Editing a nanobody against an S4 domain protein

The starting design is a nanobody of 122 residues, modelled with all three CDR loops against an RNA-binding S4 domain-containing protein from the Terrabacteria group. Every structure and change in binding described here is computed rather than measured.

Target sequence: MTVPIRDESIRLGQFLKLANMIDSGAEAKMVIADGEVTVNGEVELRRGRQLRVGDIVTVGGVSVTVATE

Starting design: EVQLVESGGGVVQPGGSLRLSCAASGFNISDHSMYWYRQAAGIERELIASILLRGFTIYVDSVKGRFTISRDNSENTMYLQMNSLRAEDTGLYYCASRDPKLGRRPGVVAYWGQGTLVTVSS

Predicted complex (target, then binder):
């Protein structure tokens, strides 16, 4: 599954909302802080982590790839 | 001793419904992310649904809208309600758990159940 982004990069918290994995920024903050999110196979605790095209985000075992528009 | 025990599998016709249970002992399910996986013959075990620490649910596209994951913390039991079943849903269904607060290592499942068989056939 891929999700396109408009810019060169996007913050992890914004991406989870864009990808419809989480409904709000507050939920994204909590899910990330709880250790439920990995980026490229490693747990990411920072909702401000910059993502670029080709990065793979996994929440609850479900993976989404950052893509170009 | 930590155990996850699945039940509720069976044989159903296409379009039918089943409810699977995953009874946990030796730990509190409210402290873990909980998962349902399935394995069809000749295929690697695949994640299909998860319920996160705070109760958020995530589904793979192939089951979204048909399956519902839930839990009852007072019974220490997770459920998978499966509706509108299809032949491709046939397989061995496993529950699994992970404590996201204890581990930083991705993909580490702390415990697995033995599986319960679901057969969807006409």
């Amino acid at each position: 599954m891929t999700v396109p982004i408009r810019d060169e990069s996007i913050r992890l918290g914004q991406f989870l909302k864009l990808a419809n994995m989480i409904d709000s920024g507050a939920e994204a903050k909590m899910v990330i802080a709880d250790g439920e999110v990995t980026v490229n196979g490693e747990v990411e605790l920072r909702r401000g982590r910059q993502l670029r095209v080709g990065d793979i985000v996994t929440v609850g075992g479900v993976s989404v790839t950052v893509a170009t528009e | 001793e930590v155990q996850l025990v699945e039940s509720g599998g069976g044989v159903v016709q296409p379009g039918g419904s089943l409810r699977l249970s995953c009874a946990a002992s030796g730990f509190n399910i409210s402290d873990h992310s909980m998962y349902w996986y399935r394995q069809a013959a000749g295929i690697e075990r695949e994640l299909i649904a998860s319920i996160l620490l705070r109760g958020f649910t995530i589904y793979v596209d192939s089951v979204k809208g048909r399956f519902t994951i839930s839990r009852d913390n007072s019974e220490n039991t997770m459920y998978l309600q499966m509706n509108s079943l299809r032949a491709e849903d046939t397989g061995l269904y496993y529950c699994a758990s992970r404590d996201p607060k204890l581990g930083r290592r991705p993909g580490v499942v702390a415990y697995w159940g033995q599986g319960t068989l679901v057969t969807v056939s006409s």

Numbering is sequential along each chain, not by an antibody scheme. The binder's Ser33, Arg98 and Leu53 backbone converge on target Glu36, while binder Arg54 pairs with target Asp34. Binder Phe56 lies against a target helix, and binder Tyr35, Leu47, Ser50 and Ile58 cover the target's turn from Val59 to Val62.

The first round applies F56G/R104L/P106T, and the variant ranks below the starting design for predicted binding. Binder Phe56 had covered target Glu27, Met30 and Val31, Pro106 had rested on target Thr38, and Arg104 had only grazed the surface. Losing the aromatic ring is a plausible cost, but the variant cannot be placed reliably and the edits cannot be separated.

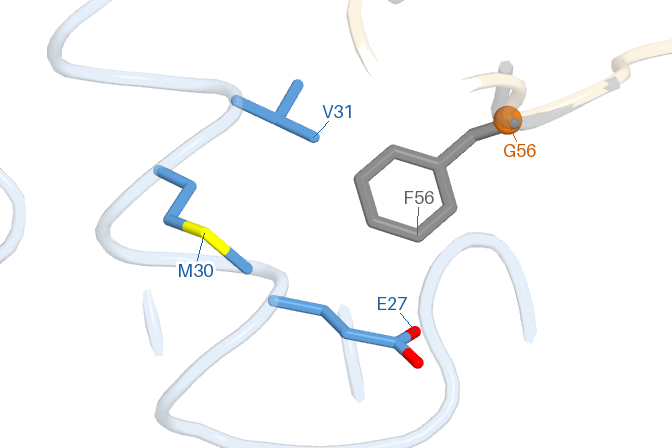
F56G overlaid on the earlier pose near target Glu27, Met30 and Val31, with the old side chain gray, the new orange and the target's residues blue. Throughout, dashed lines are the polar contacts of just the one model drawn; the description keeps to bonds found in a majority of the models.

For P106E/V109F, the prediction is greatly enhanced binding, and the variant becomes the running best. Where proline only leaned on target Thr38, binder Glu106 hydrogen-bonds to it, also lies against target Gly41 and Thr58, and forms a backbone-to-backbone hydrogen bond with that glycine. Unlike proline, glutamate offers a backbone NH and a polar side chain, which probably suit this threonine-bearing surface. Binder position 109 has no lasting target contact before or after, though it may still contribute.

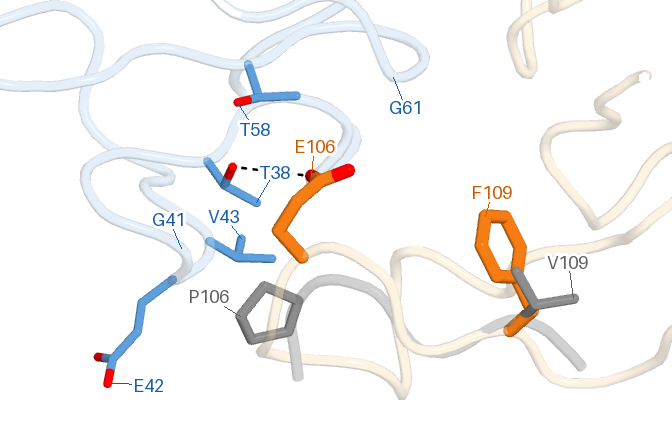
P106E/V109F with target Thr38, Gly41 and Thr58.

When V108D/F109V is applied, binding should weaken, so the running best stands. Neither binder position holds a steady contact with the target in either form, and the contacts do not explain the loss.

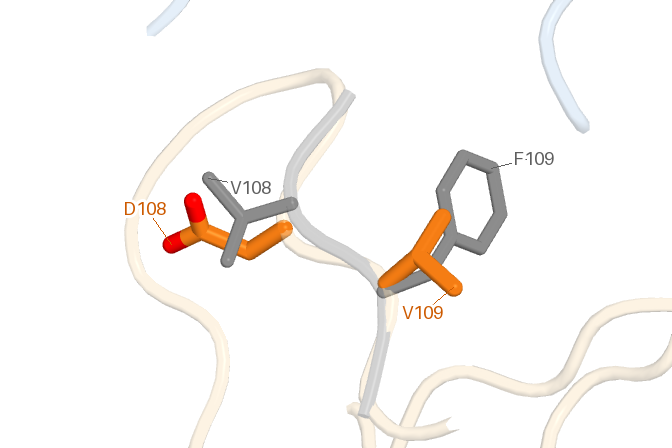
V108D/F109V, with no target residue near enough to draw.

The model has Y35N/L53H/R54N weakening the interface severely. Binder Tyr35 had rested on target Gly60, Leu53 on target Asp34 and Glu36, and Arg54 on target Met30 while forming a salt bridge with Asp34. No dependable pose emerges, but the shorter, neutral asparagines presumably give up both surface coverage and charge pairing.

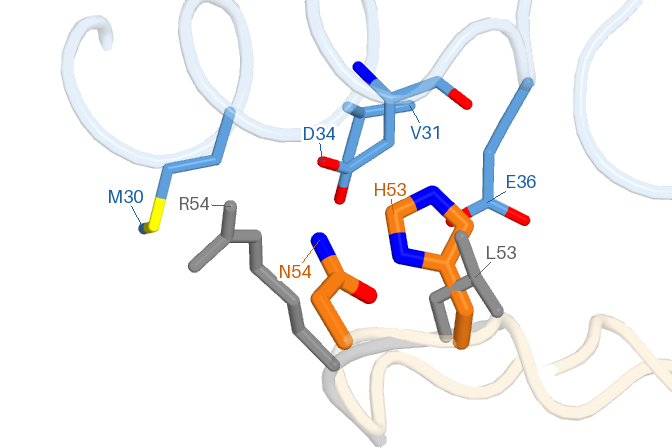
L53H/R54N overlaid on the earlier pose, with target Met30, Val31, Asp34 and Glu36.

Within the binding loops, I58L/K101R is predicted to favor binding, and both edits are carried forward. Binder Leu58 sits against target Val59 and Val62, as isoleucine did, while Arg101 brushes target Asp34, which lysine did not steadily reach. A better hydrophobic fit or attraction to the aspartate could be responsible, but the contacts change too little to decide.

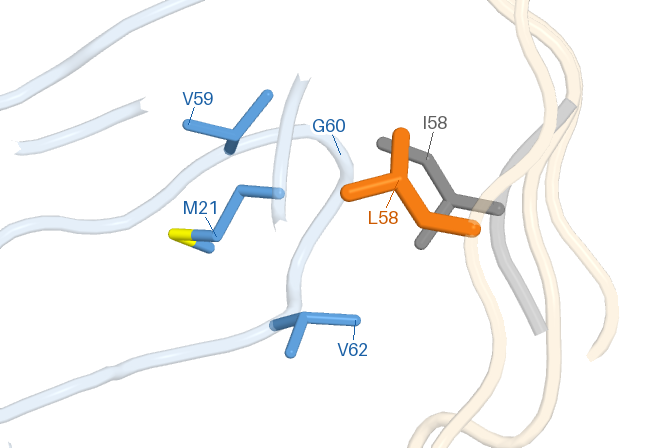
I58L with target Met21, Val59, Gly60 and Val62.

Benchmarked against the running best, S50N/L53Q ranks far lower for predicted binding. Binder Ser50 had hydrogen-bonded to the backbone of target Gly60, and Leu53 had lain against target Asp34 with its backbone bonded to Glu36. Asparagine may be too large for so close an approach to the turn, although the variant has no trustworthy pose in which to check.

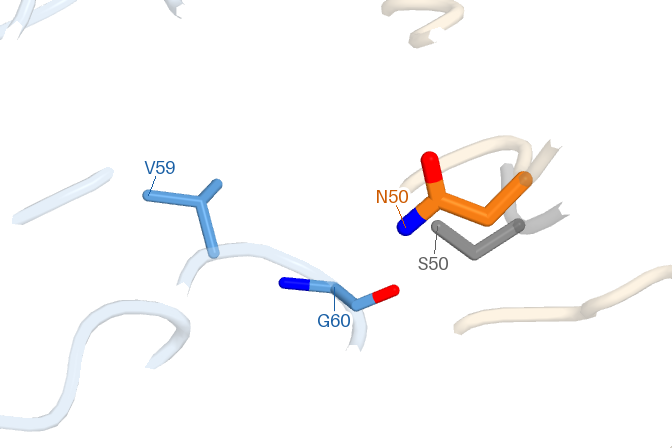
S50N with target Val59 and Gly60.

Next comes L52Y/R101K/R105L, for which the prediction is sharply reduced binding. Binder Leu52 had nestled against target Val31 and Glu36, Arg101 had skimmed target Asp34, and Arg105 had formed a salt bridge with target Glu42. The new arrangement is uncertain, but tyrosine could crowd the centre of the interface, and leucine cannot pair with an acid.

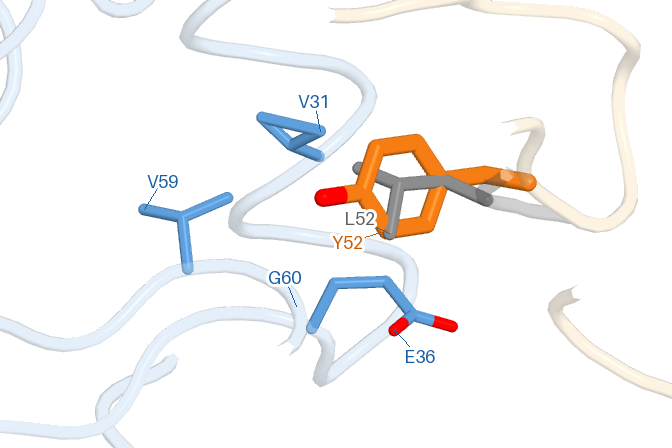
L52Y with target Val31, Glu36, Val59 and Gly60.

With R54Y/R104G applied, binding should weaken greatly. Binder Tyr54 still touches target Met30 and Asp34, but a hydrogen bond replaces arginine's salt bridge. Binder Gly104 loses the backbone hydrogen bond that Arg104 makes with target Val43 in the running best, perhaps because glycine loosens the loop. A new salt bridge from binder Arg101 to target Asp34 apparently does not compensate.

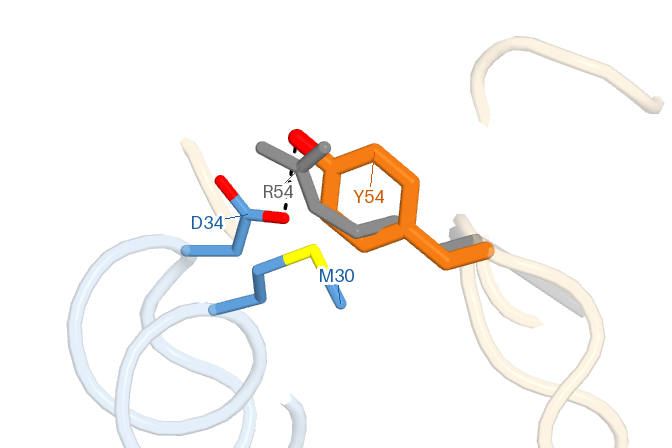
R54Y with target Met30 and Asp34.

According to the model, Y35H/R104K leaves a much weaker interface. Binder His35 keeps tyrosine's contact with target Gly60, but Lys104 loses the backbone bond to target Val43, and the unedited Ser33 loses its hydrogen bond to target Glu36. Conserving a ring and a positive charge is thus not enough to conserve the surrounding bonds.

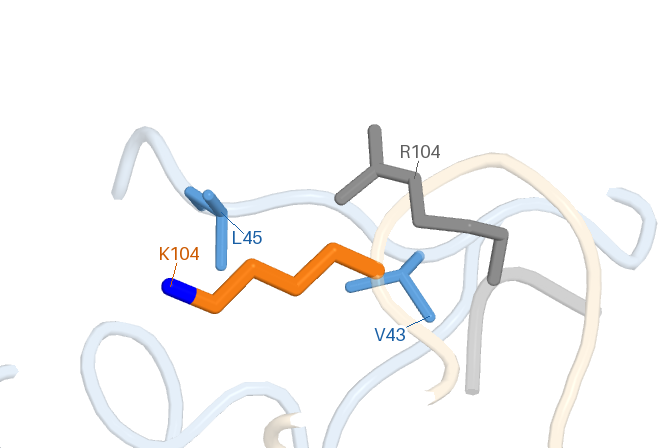
R104K with target Val43 and Leu45.

Within CDR3, R104V/R105H/E106Y is predicted to disfavor binding strongly. Binder Val104 loses the backbone bond to target Val43, and His105 touches target Glu42 without the former salt bridge. Binder Tyr106 bonds to the backbone of target Gly61 in place of Thr38 and Gly41, while Phe56 slips off target Met30. The loop appears to surrender its main polar attachments together.

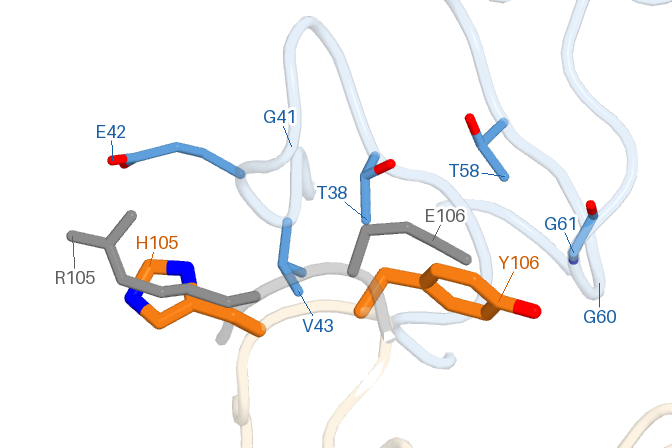
R105H/E106Y with target Thr38, Gly41, Glu42, Thr58 and Gly61.

Set against the running best, Y59D/P100N ranks about equally for predicted binding and is not kept. Binder position 59 only grazes target Val62 with either side chain. Binder Asn100 retains proline's contact with target Gly35 and trades packing against Glu36 for a hydrogen bond, which may be an even exchange.

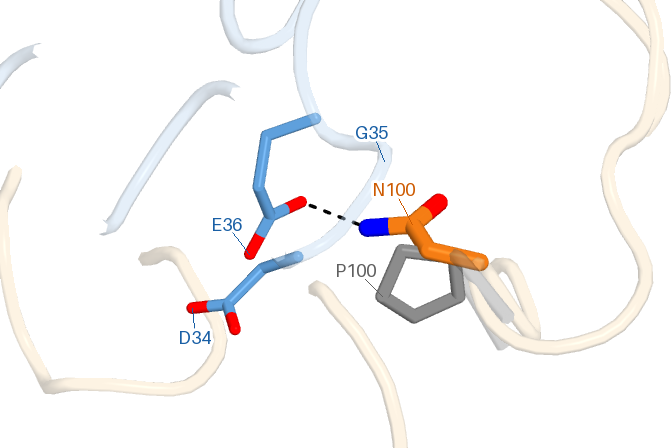
P100N with target Asp34, Gly35 and Glu36.

The following round tests F56M/E106Y, and the predicted result is a large loss of binding. Binder Met56 keeps target Glu27 and reaches Ile22, but leaves Met30 and Val31, which the ring had covered. Binder Tyr106 makes none of glutamate's hydrogen bonds and scarcely meets target Gly41, and binder Leu52 parts from target Val31. Both variants carrying Tyr106 fare poorly, which suggests a preference for glutamate without isolating it.

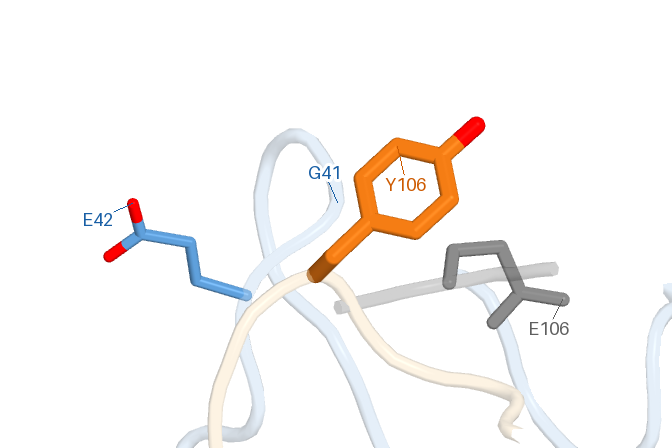
E106Y with target Gly41 and Glu42, the old binder overlaid on the new pose.

When L53R/R104S is introduced, binding should fall steeply. Yet binder Arg53 keeps leucine's contacts and adds salt bridges to target Asp34 and Glu36, and Ser104 preserves the backbone bond to target Val43. The contacts do not account for this result, a reminder that added salt bridges need not improve a design.

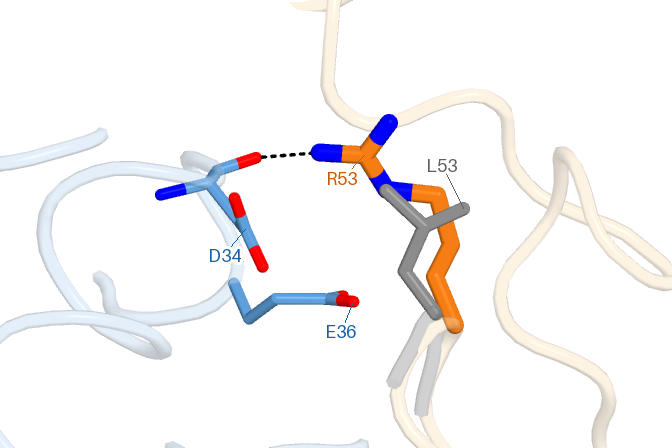
L53R with target Asp34 and Glu36.

The model indicates that S33N/R98N greatly weakens the interface. Binder Asn33 still hydrogen-bonds to target Glu36, but Asn98 loses arginine's bond to the backbone of target Gly35, probably for lack of reach. Binder Leu52 leaves target Val31, Leu53 leaves target Asp34 and Glu36, and Asp61 newly meets target Met1, suggesting that the whole binder shifts.

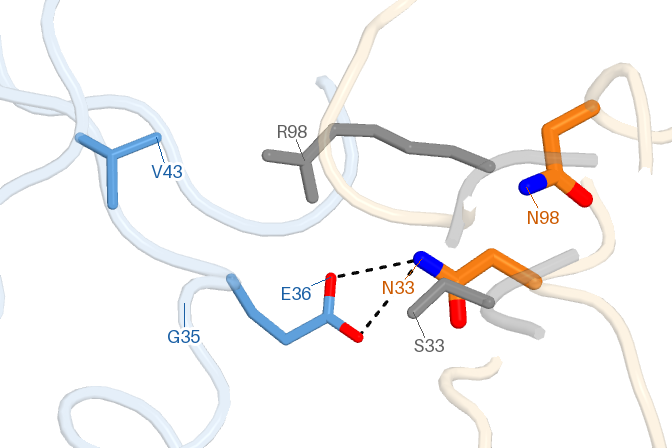
S33N/R98N with target Gly35, Glu36 and Val43.

Across CDR2 and CDR3, F56K/P100K/G103V is expected to disfavor binding. Binder Lys56 forms salt bridges with target Asp23 and Glu27 and bonds to the Met21 backbone, but abandons Met30 and Val31. Binder Lys100 moves from target Gly35 and Glu36 to pair with Asp34, Val103 skims target Val43 as glycine did, and Arg105 loses its bridge to target Glu42. The new charge pairs seem not to repay what is lost.

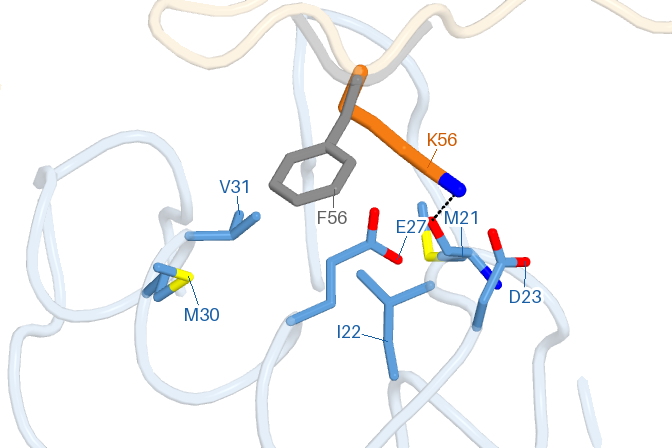
F56K with target Met21, Asp23, Glu27, Met30 and Val31.

Compared with the running best, S33H/F56Y/R98V ranks far lower for predicted binding, and its placement is unresolved. Histidine may crowd the spot where binder Ser33 bonded to target Glu36, and valine cannot reproduce the bond from binder Arg98 to target Gly35. Tyrosine adds a hydroxyl to the ring that covered the target helix, with an effect that cannot be singled out.

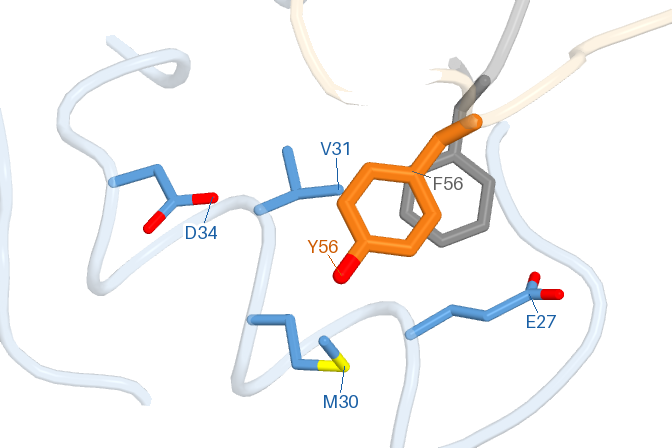
F56Y with target Glu27, Met30, Val31 and Asp34.

For L58K/D99N/V108D, the prediction is enhanced binding, and the variant becomes the running best. Binder Lys58 gives up leucine's contact with target Val62 but keeps Val59, adding a salt bridge to target Glu27 and a hydrogen bond to the Met21 backbone. A hydrocarbon stem with a charged tip plausibly suits this boundary between nonpolar and acidic surface. Binder Arg54 stops packing against target Asp34, though their salt bridge persists. Binder positions 99 and 108 still lack steady contacts, but may act indirectly.

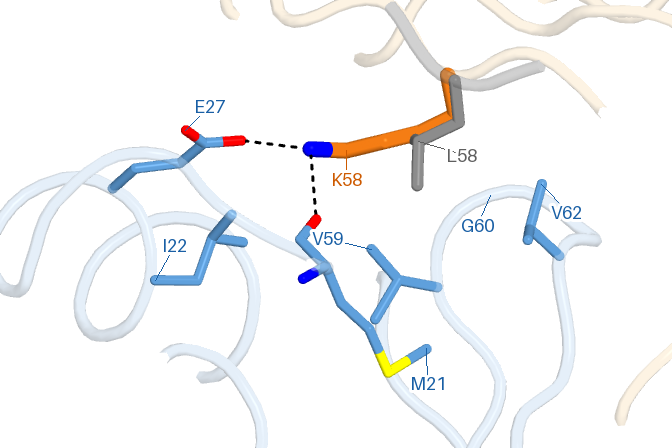
L58K with target Met21, Glu27, Val59 and Val62.

When S33R/E106H is applied, binding should weaken drastically. The edits replace the serine bonded to target Glu36 and the glutamate bonded to target Thr38 and Gly41. No reliable pose is found, but arginine, despite its complementary charge, may be too bulky for the serine's place.

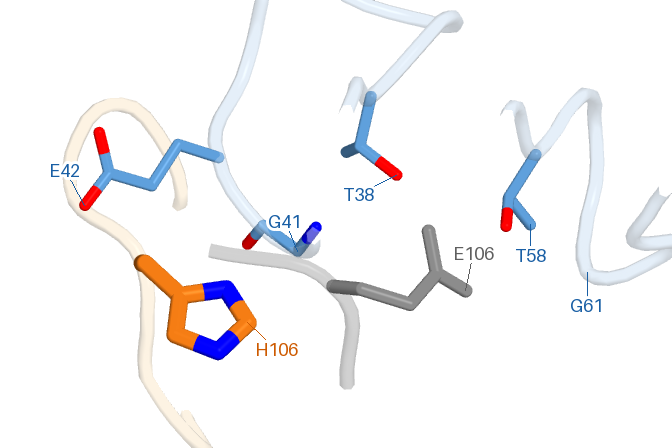
E106H overlaid on the earlier pose, with target Thr38, Gly41 and Thr58.

The best design overall comes from the seventeenth round and differs from the start by I58K/D99N/K101R/P106E/V108D/V109F. It ranks far above the starting design for predicted binding, and its interface is modelled with confidence.

Final design: EVQLVESGGGVVQPGGSLRLSCAASGFNISDHSMYWYRQAAGIERELIASILLRGFTKYVDSVKGRFTISRDNSENTMYLQMNSLRAEDTGLYYCASRNPRLGRREGDFAYWGQGTLVTVSS

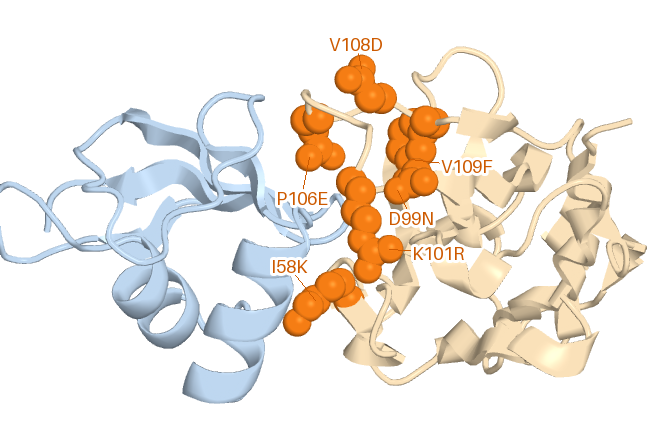
The whole final complex, with the target pale blue, the binder pale orange and the side chains that differ from the start as orange spheres.

The predictions favor a binder that surrounds the target's stretch from Asp34 to Glu36 with well-fitted partners: a small hydrogen-bonding Ser33, leucines at 52 and 53, and long, basic Arg54 and Arg98. They favor a nonpolar ring at binder position 56 over target Met30 and Val31, and binder Tyr35, Leu47 and a small Ser50 against the target's glycine-rich turn. In CDR3 they favor Glu106 bonded to target Thr38 and Gly41, and Arg104 with its backbone paired to target Val43. Binder position 58 appears best served by lysine, which covers target Val59 while reaching Glu27, whereas positions 59 and 100 tolerate some change.

Since every round combines edits, these preferences remain inferences. The predictions argue against enlarging binder residues 33, 50 or 52, replacing the arginines at 54, 98 or 104, putting a ring in place of Glu106, and trading the nonpolar side chains at 53 or 56 for extra salt bridges.